# A nanobody against a DUF4232 domain

The target is a DUF4232 domain-containing protein from Streptosporangiales, possibly a single domain of the full protein.

Target sequence: MKALIVTGAMLGTIAAATVPAQAAGAQAEAQPVQCTAGRLKAQVGRIDPAAGNRFAPLVLTNVSGRSCWTRGFVGLIMIDAHRDALTTRVRRDGPAGPRVVLAPGGRAVARLHWGAVETGAETSCPAPSGLLVIPPDERAFLDIPFKADRVCDHGLIRVGPLKKG

Starting nanobody (VHH): QVQLVESGGGLVQAGGSLRLSCAASGLTFSTSATGWFRQAPGKEREFVAAISTRGSTYYADSVKGRFTISRDNSKNTQYLQMNSLKPEDTAVYYCAAVQQDPGEDERFNLYWGQGTQVTVSS

The target's site combines strands bearing Ile77, Arg89, Arg92, Leu132 and Ile134, a loop from Asp137 to Phe141, and a stretch from Gln34 to Gly38. Numbering is sequential along each chain, with no antibody scheme.

All structures and outcomes here come from computational prediction, and none has been measured in an assay. Each variant is made from, and compared with, the best design so far, called the incumbent. Edits are always in the binder.

## The target's loop and the Leu132 patch

What does S52L/L110V do? The binder's Ser52, in CDR2, hydrogen-bonds to the target's Glu138 and lies against it, while Leu110, in CDR3, rests on the target's Ala85 and Leu132.

Predicted affinity decreases sharply, and the starting design remains the incumbent. No reliable complex emerges. Leucine lacks serine's hydroxyl and valine has less reach than leucine, so either edit could be responsible.

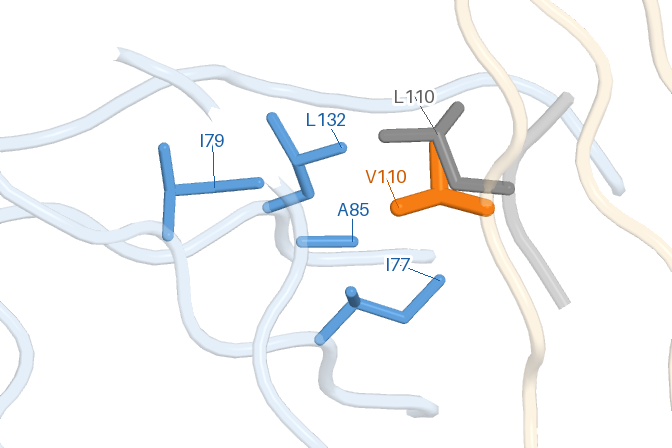
L110V, with the old side chain in gray, the new one in orange, and the target's Ile77, Ile79, Ala85 and Leu132 in blue. In every panel, a dashed line is a polar contact in that particular model; only those that persist from model to model count as bonds in the text.

Can S52R, which offers a positive charge, replace serine's hydrogen bond to the target's Glu138?

The edit is computed to be strongly unfavorable and is dropped. The nanobody's placement becomes uncertain. Arginine can pair with glutamate, but this position probably has too little room for it.

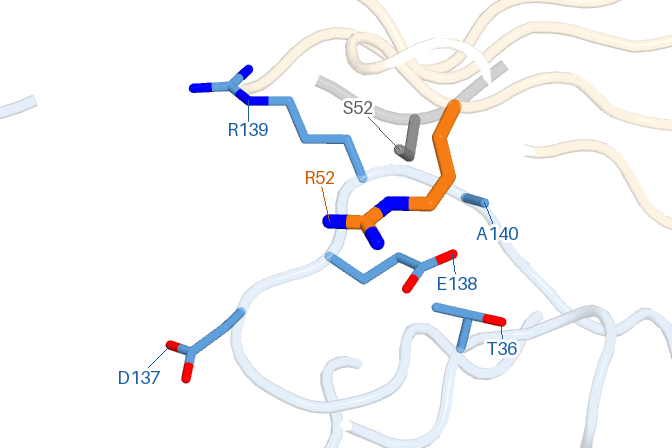
S52R beside the target's Glu138, Arg139 and Ala140.

How does L110T fare, putting threonine where leucine covers the target's Ala85 and Leu132?

There is a large decrease in predicted affinity, so Leu110 stays. With no dependable structure to inspect, the likely explanation is that a short, polar side chain covers this nonpolar patch poorly.

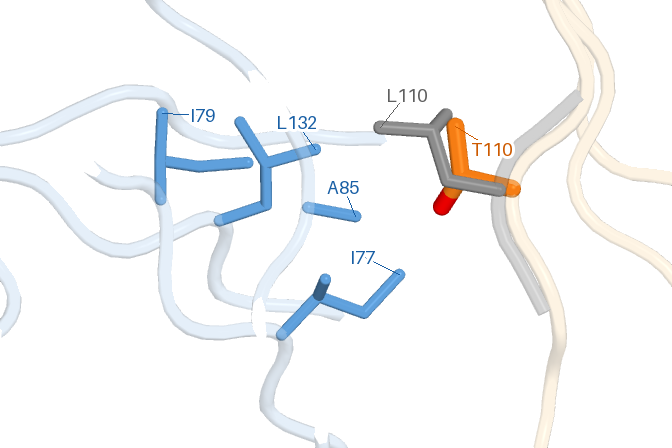
L110T near the target's Ile77, Ile79, Ala85 and Leu132.

What follows from A33W? This CDR1 alanine sits against the target's Arg139, Ala140 and Phe141.

Predicted affinity decreases steeply, and the edit is discarded. The model finds no convincing arrangement of the two proteins. A methyl group already reaches the target's loop, so an indole ring presumably cannot fit.

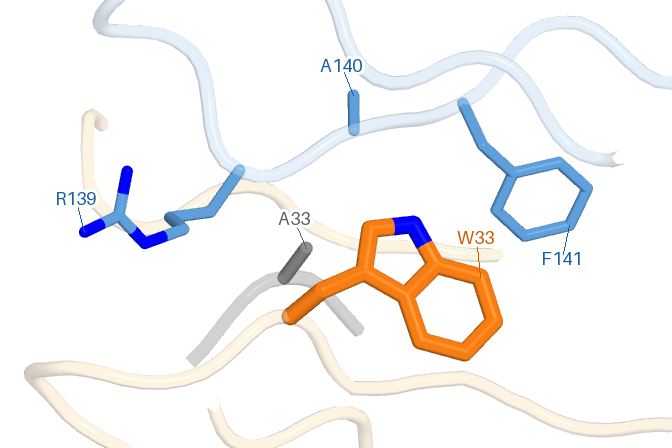
A33W facing the target's Arg139, Ala140 and Phe141.

What is the effect of R54G, which removes the CDR2 side chain from a position that hydrogen-bonds to the target's Gln34?

It is computed to be highly unfavorable and is not kept. The binding mode is no longer well defined. Losing a long hydrogen-bond donor may matter, as may the freedom that glycine gives the loop.

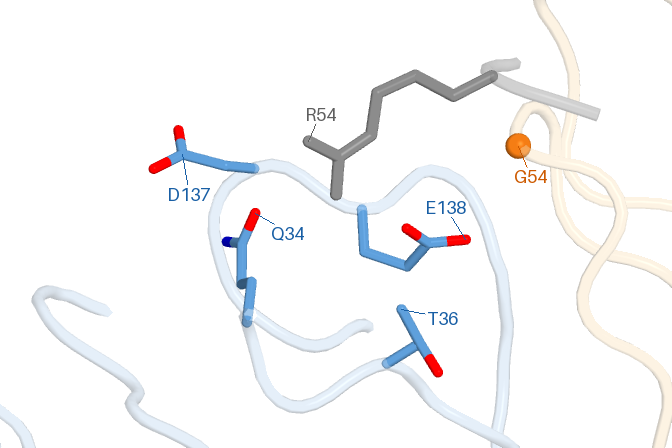
R54G near the target's Gln34, Asp137 and Glu138.

And A33V, a smaller enlargement of the alanine against the target's Arg139, Ala140 and Phe141?

Predicted affinity decreases, leaving the incumbent unchanged. Valine touches the same residues, but the binder's Ser52 no longer lies against Glu138, and its Arg54 loses the hydrogen bond to Gln34. Even modest bulk here seems to nudge CDR2 away, consistent with the tryptophan result.

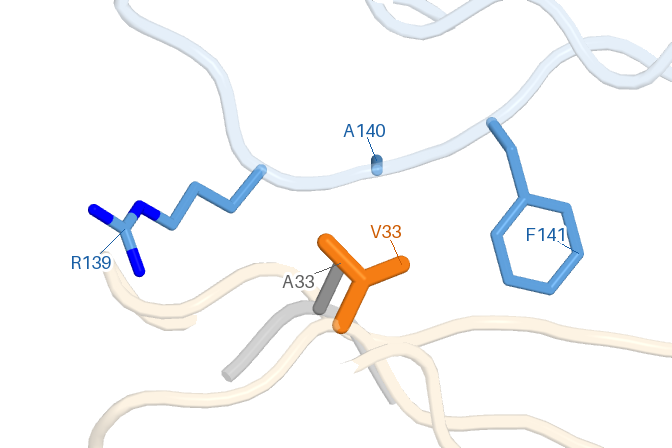
A33V against the target's Arg139, Ala140 and Phe141.

## CDR3 and the flanks of CDR2

What happens with D105G? This CDR3 aspartate lies against the target's Arg89 and forms salt bridges with Arg89 and Arg91.

The edit is computed to be unfavorable and is set aside. Glycine makes no lasting contact. The binder's Glu106 exchanges its backbone hydrogen bond to the target's Val90 for simple packing, and framework Trp112 gains a hydrogen bond to the backbone of the target's Arg83. The cost may lie in lost negative charge near the arginines, or in a looser CDR3.

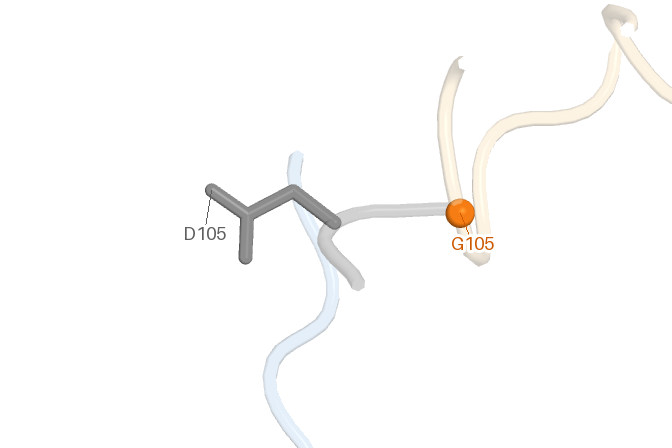
D105G, with no target residue close enough to be drawn.

How does A50L/S56K compare? Both positions are in CDR2, where Ala50 grazes the target's Phe141 and Ser56 grazes its Glu138.

Predicted affinity decreases, and neither edit is retained. Leu50 does settle against Ala140 and Phe141, while Lys56 only brushes Thr36 and Glu138. The contacts do not explain the decrease, and the two edits cannot be separated.

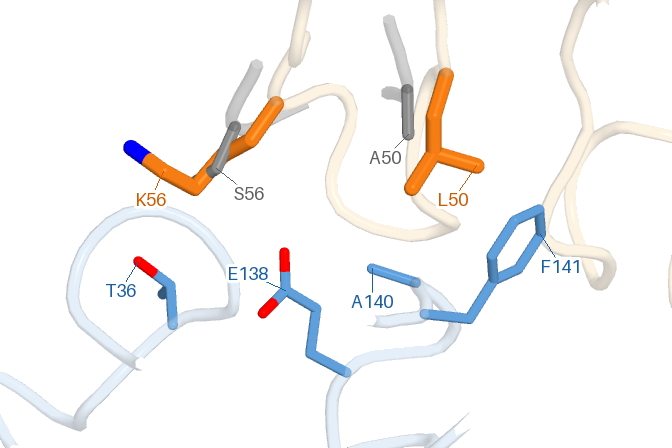
A50L/S56K near the target's Thr36, Glu138, Ala140 and Phe141.

Does N109S matter, given that this CDR3 asparagine has no persistent contact with the target?

Predicted affinity increases greatly, and this variant becomes the incumbent. Serine itself only skims the target's Ile77. Elsewhere, the binder's Glu106 now lies against Val90 and Arg92, Trp112 hydrogen-bonds to the Arg83 backbone, and Asp105 gives up its contacts with Arg89 and Arg91. The smaller residue probably lets CDR3 settle differently. The Asp105 salt bridges appear dispensable in this arrangement, and the Trp112 bond is unlikely to be the whole explanation, since D105G also has it.

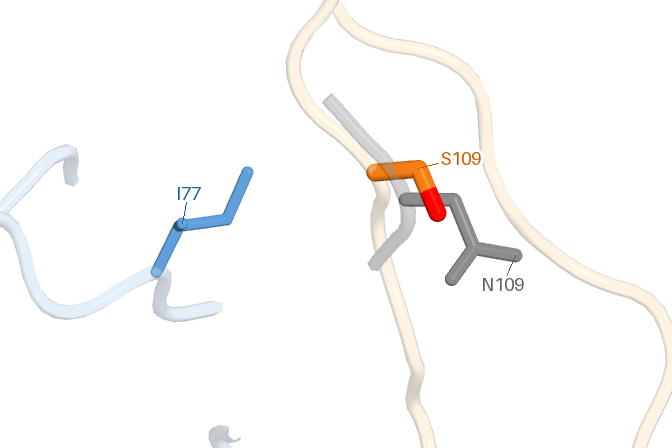
N109S beside the target's Ile77.

## The CDR2 turn

What comes of R54K/Q99E? The binder's Arg54 hydrogen-bonds to the target's Gln34, whereas Gln99, in CDR3, makes no regular contact.

The pair is computed to be favorable, and both edits join N109S in the incumbent. Lys54 keeps the Gln34 bond, adds one to the backbone of Asp137 and lies along Glu138. Glu99 stays out of contact. Lysine's flexible, positive side chain plausibly suits this acidic corner, but Glu99 could contribute through charge or loop shape, so neither edit earns the credit alone.

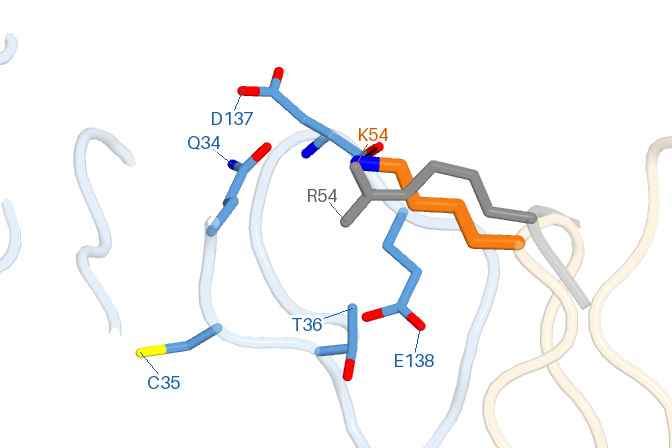
R54K among the target's Gln34, Thr36, Asp137 and Glu138.

Where does S32L/K54G lead? Ser32, in CDR1, lightly touches the target's Arg139, and Lys54 engages its Gln34, Asp137 and Glu138.

Predicted affinity decreases drastically, so the incumbent stands. No trustworthy complex is found. Glycine at 54 was already very costly by itself and could account for this, which leaves the effect of Leu32 unknown.

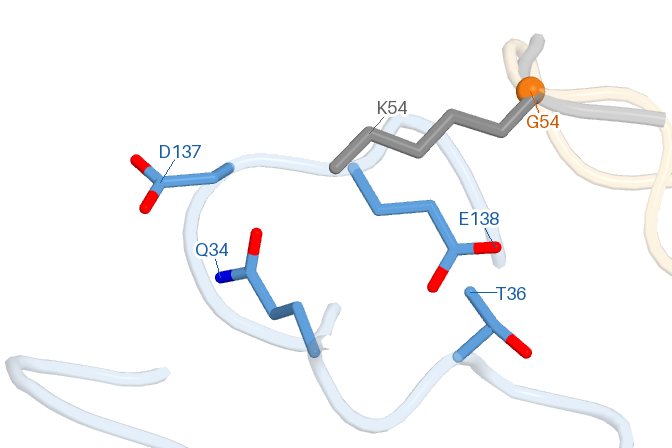
K54G near the target's Gln34, Asp137 and Glu138.

What about T53D? The binder's Thr53 rests against the target's Arg139 and hydrogen-bonds to its backbone, including through its own main chain.

Predicted affinity increases, and Asp53 is carried forward. The contacts are of the same kinds as before, so they do not explain the gain. A negative charge near Arg139 may help, although no salt bridge appears.

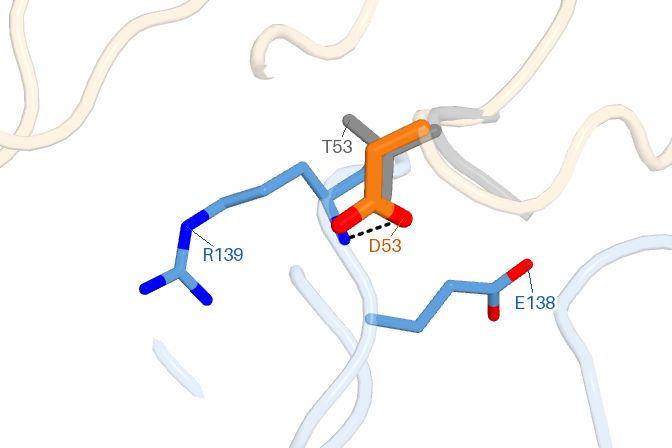
T53D beside the target's Glu138 and Arg139.

Is there a place for S52I, where serine now hydrogen-bonds to the target's Glu138 and fits against both Glu138 and Ala140?

The edit is computed to be very unfavorable, and Ser52 remains. The model cannot place the nanobody with confidence. Taken with the arginine and leucine variants, this suggests a tight spot suited to a small hydroxyl-bearing residue, though leucine was never tried alone.

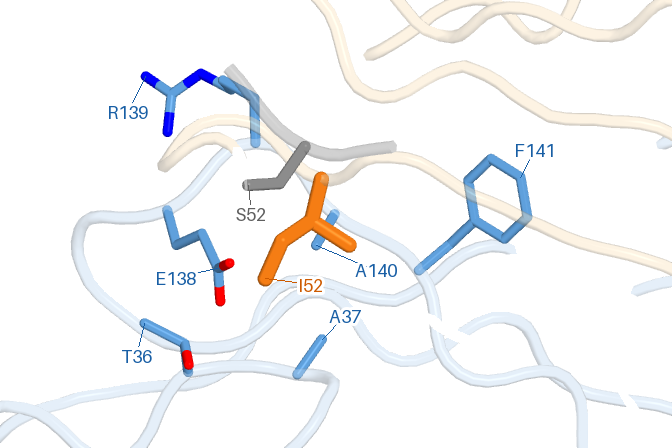
S52I near the target's Glu138, Arg139 and Ala140.

What does D53W make of the aspartate's position against the target's Arg139 and its backbone?

A large decrease in predicted affinity keeps Asp53 in the incumbent. Tryptophan retains the main-chain hydrogen bond and still touches Arg139, but the additional bond to that backbone disappears. The binder's Ser52 also loses its hydrogen bond to Glu138, and Lys54 no longer lies along that residue. The bulky ring apparently disturbs a turn that accommodates the small, polar threonine and aspartate.

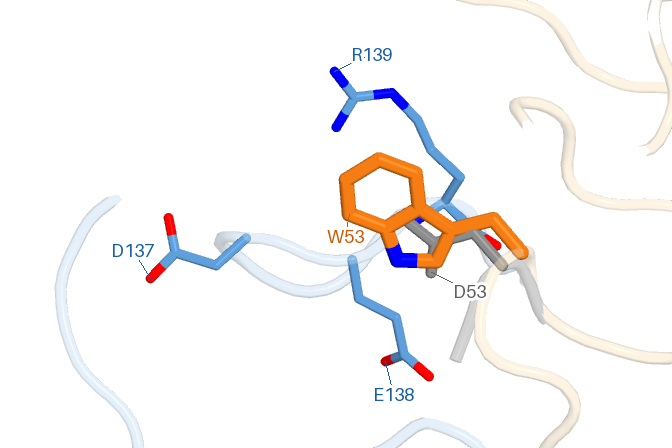
D53W near the target's Asp137, Glu138 and Arg139.

## The nonpolar strands and the rim

How does F108V turn out? This CDR3 phenylalanine spans the target's Gly75, Ile77, Ile134 and Arg139.

Predicted affinity decreases, and Phe108 is kept. Valine reaches only the isoleucines. The binder's Gln100 also loses its hold on Arg139, and Glu106 stops lying against Arg92. The ring probably both covers the surface over Gly75 and supports neighboring CDR3 residues.

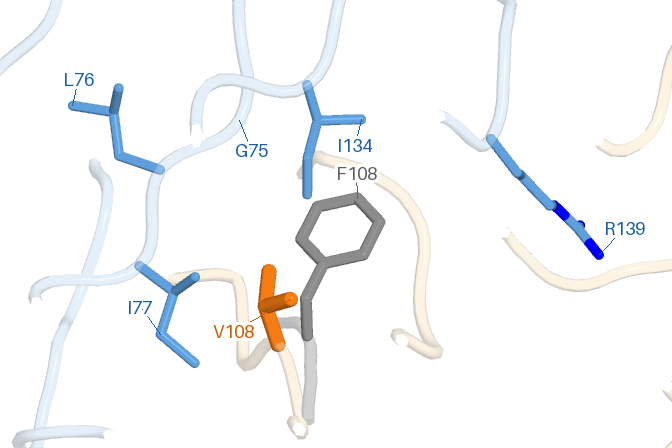
F108V over the target's Gly75, Ile77, Ile134 and Arg139.

What results from V98Y, enlarging the CDR3 valine that touches the target's Ile77 and Phe141?

It is computed to be unfavorable and is not adopted. Tyrosine extends to Ile134, Arg139 and Ala140, hydrogen-bonding to the Ala140 backbone. However, the binder's Ser52 loses contact with Ala140, and Glu106 loses its packing against Arg92. Features of the starting design return: Asp105 and Arg107 meet the target's Arg89, and Glu106 bonds to the Val90 backbone. The ring may push CDR3 back toward its earlier arrangement, outweighing the added contacts.

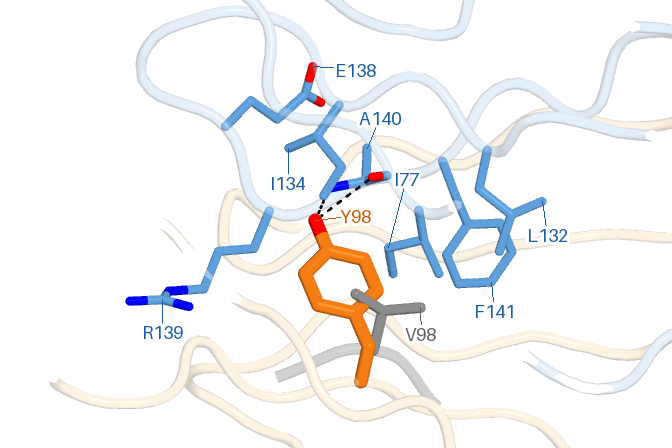
V98Y among the target's Ile77, Ile134, Arg139, Ala140 and Phe141.

What does S56N change, at a CDR2 position that only skirts the target's Thr36 and Glu138?

Predicted affinity is essentially unchanged, and the incumbent keeps Ser56. Asparagine makes the same faint contacts, as might be expected when one small polar residue replaces another at the rim.

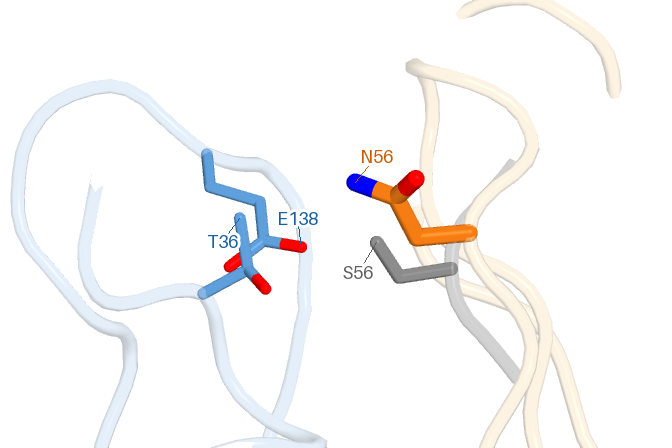
S56N near the target's Thr36 and Glu138.

## What the target wants from a binder

The best design carries T53D/R54K/Q99E/N109S, and its predicted affinity is far higher than that of the start.

Final sequence: QVQLVESGGGLVQAGGSLRLSCAASGLTFSTSATGWFRQAPGKEREFVAAISDKGSTYYADSVKGRFTISRDNSKNTQYLQMNSLKPEDTAVYYCAAVEQDPGEDERFSLYWGQGTQVTVSS

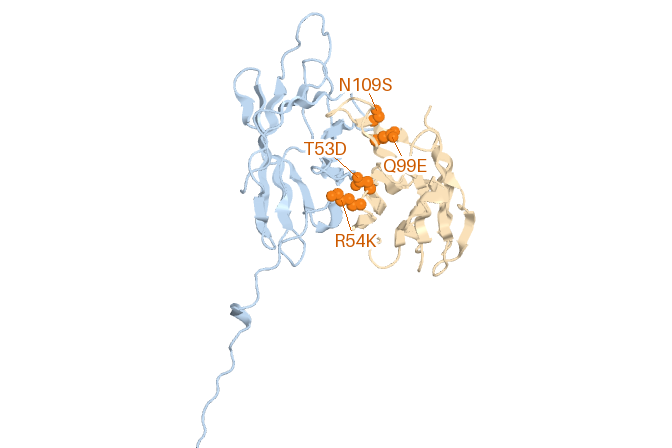
The whole complex, with the target in pale blue, the binder in pale orange and side chains that differ from the start as orange spheres.

Against the target's Asp137–Phe141 loop, the predictions favor a close fit: tiny Ala33, a small hydrogen-bond donor at 52, and a small polar residue at 53, with aspartate the best tried. Position 54 appears to need a long donor that reaches the target's Gln34, such as the lysine adopted together with Glu99. The binder's Phe37, Phe47 and Tyr58 surround the target's Phe141, and its Gln100 and Glu106 pair with Arg139 and Arg92, though none of these positions was varied.

Over the nonpolar strands, the predictions favor compact Val98, aromatic Phe108 and full-length Leu110. Serine is preferred to asparagine at 109, probably for its effect on CDR3's shape, while 56 accepts either.

They disfavor added bulk at 33, 52, 53 and 98, smaller side chains at 108 and 110, and glycine at 54 or, in the starting design, at 105. On this target, an added contact is a poor guide to predicted affinity unless the neighboring residues also keep their fit.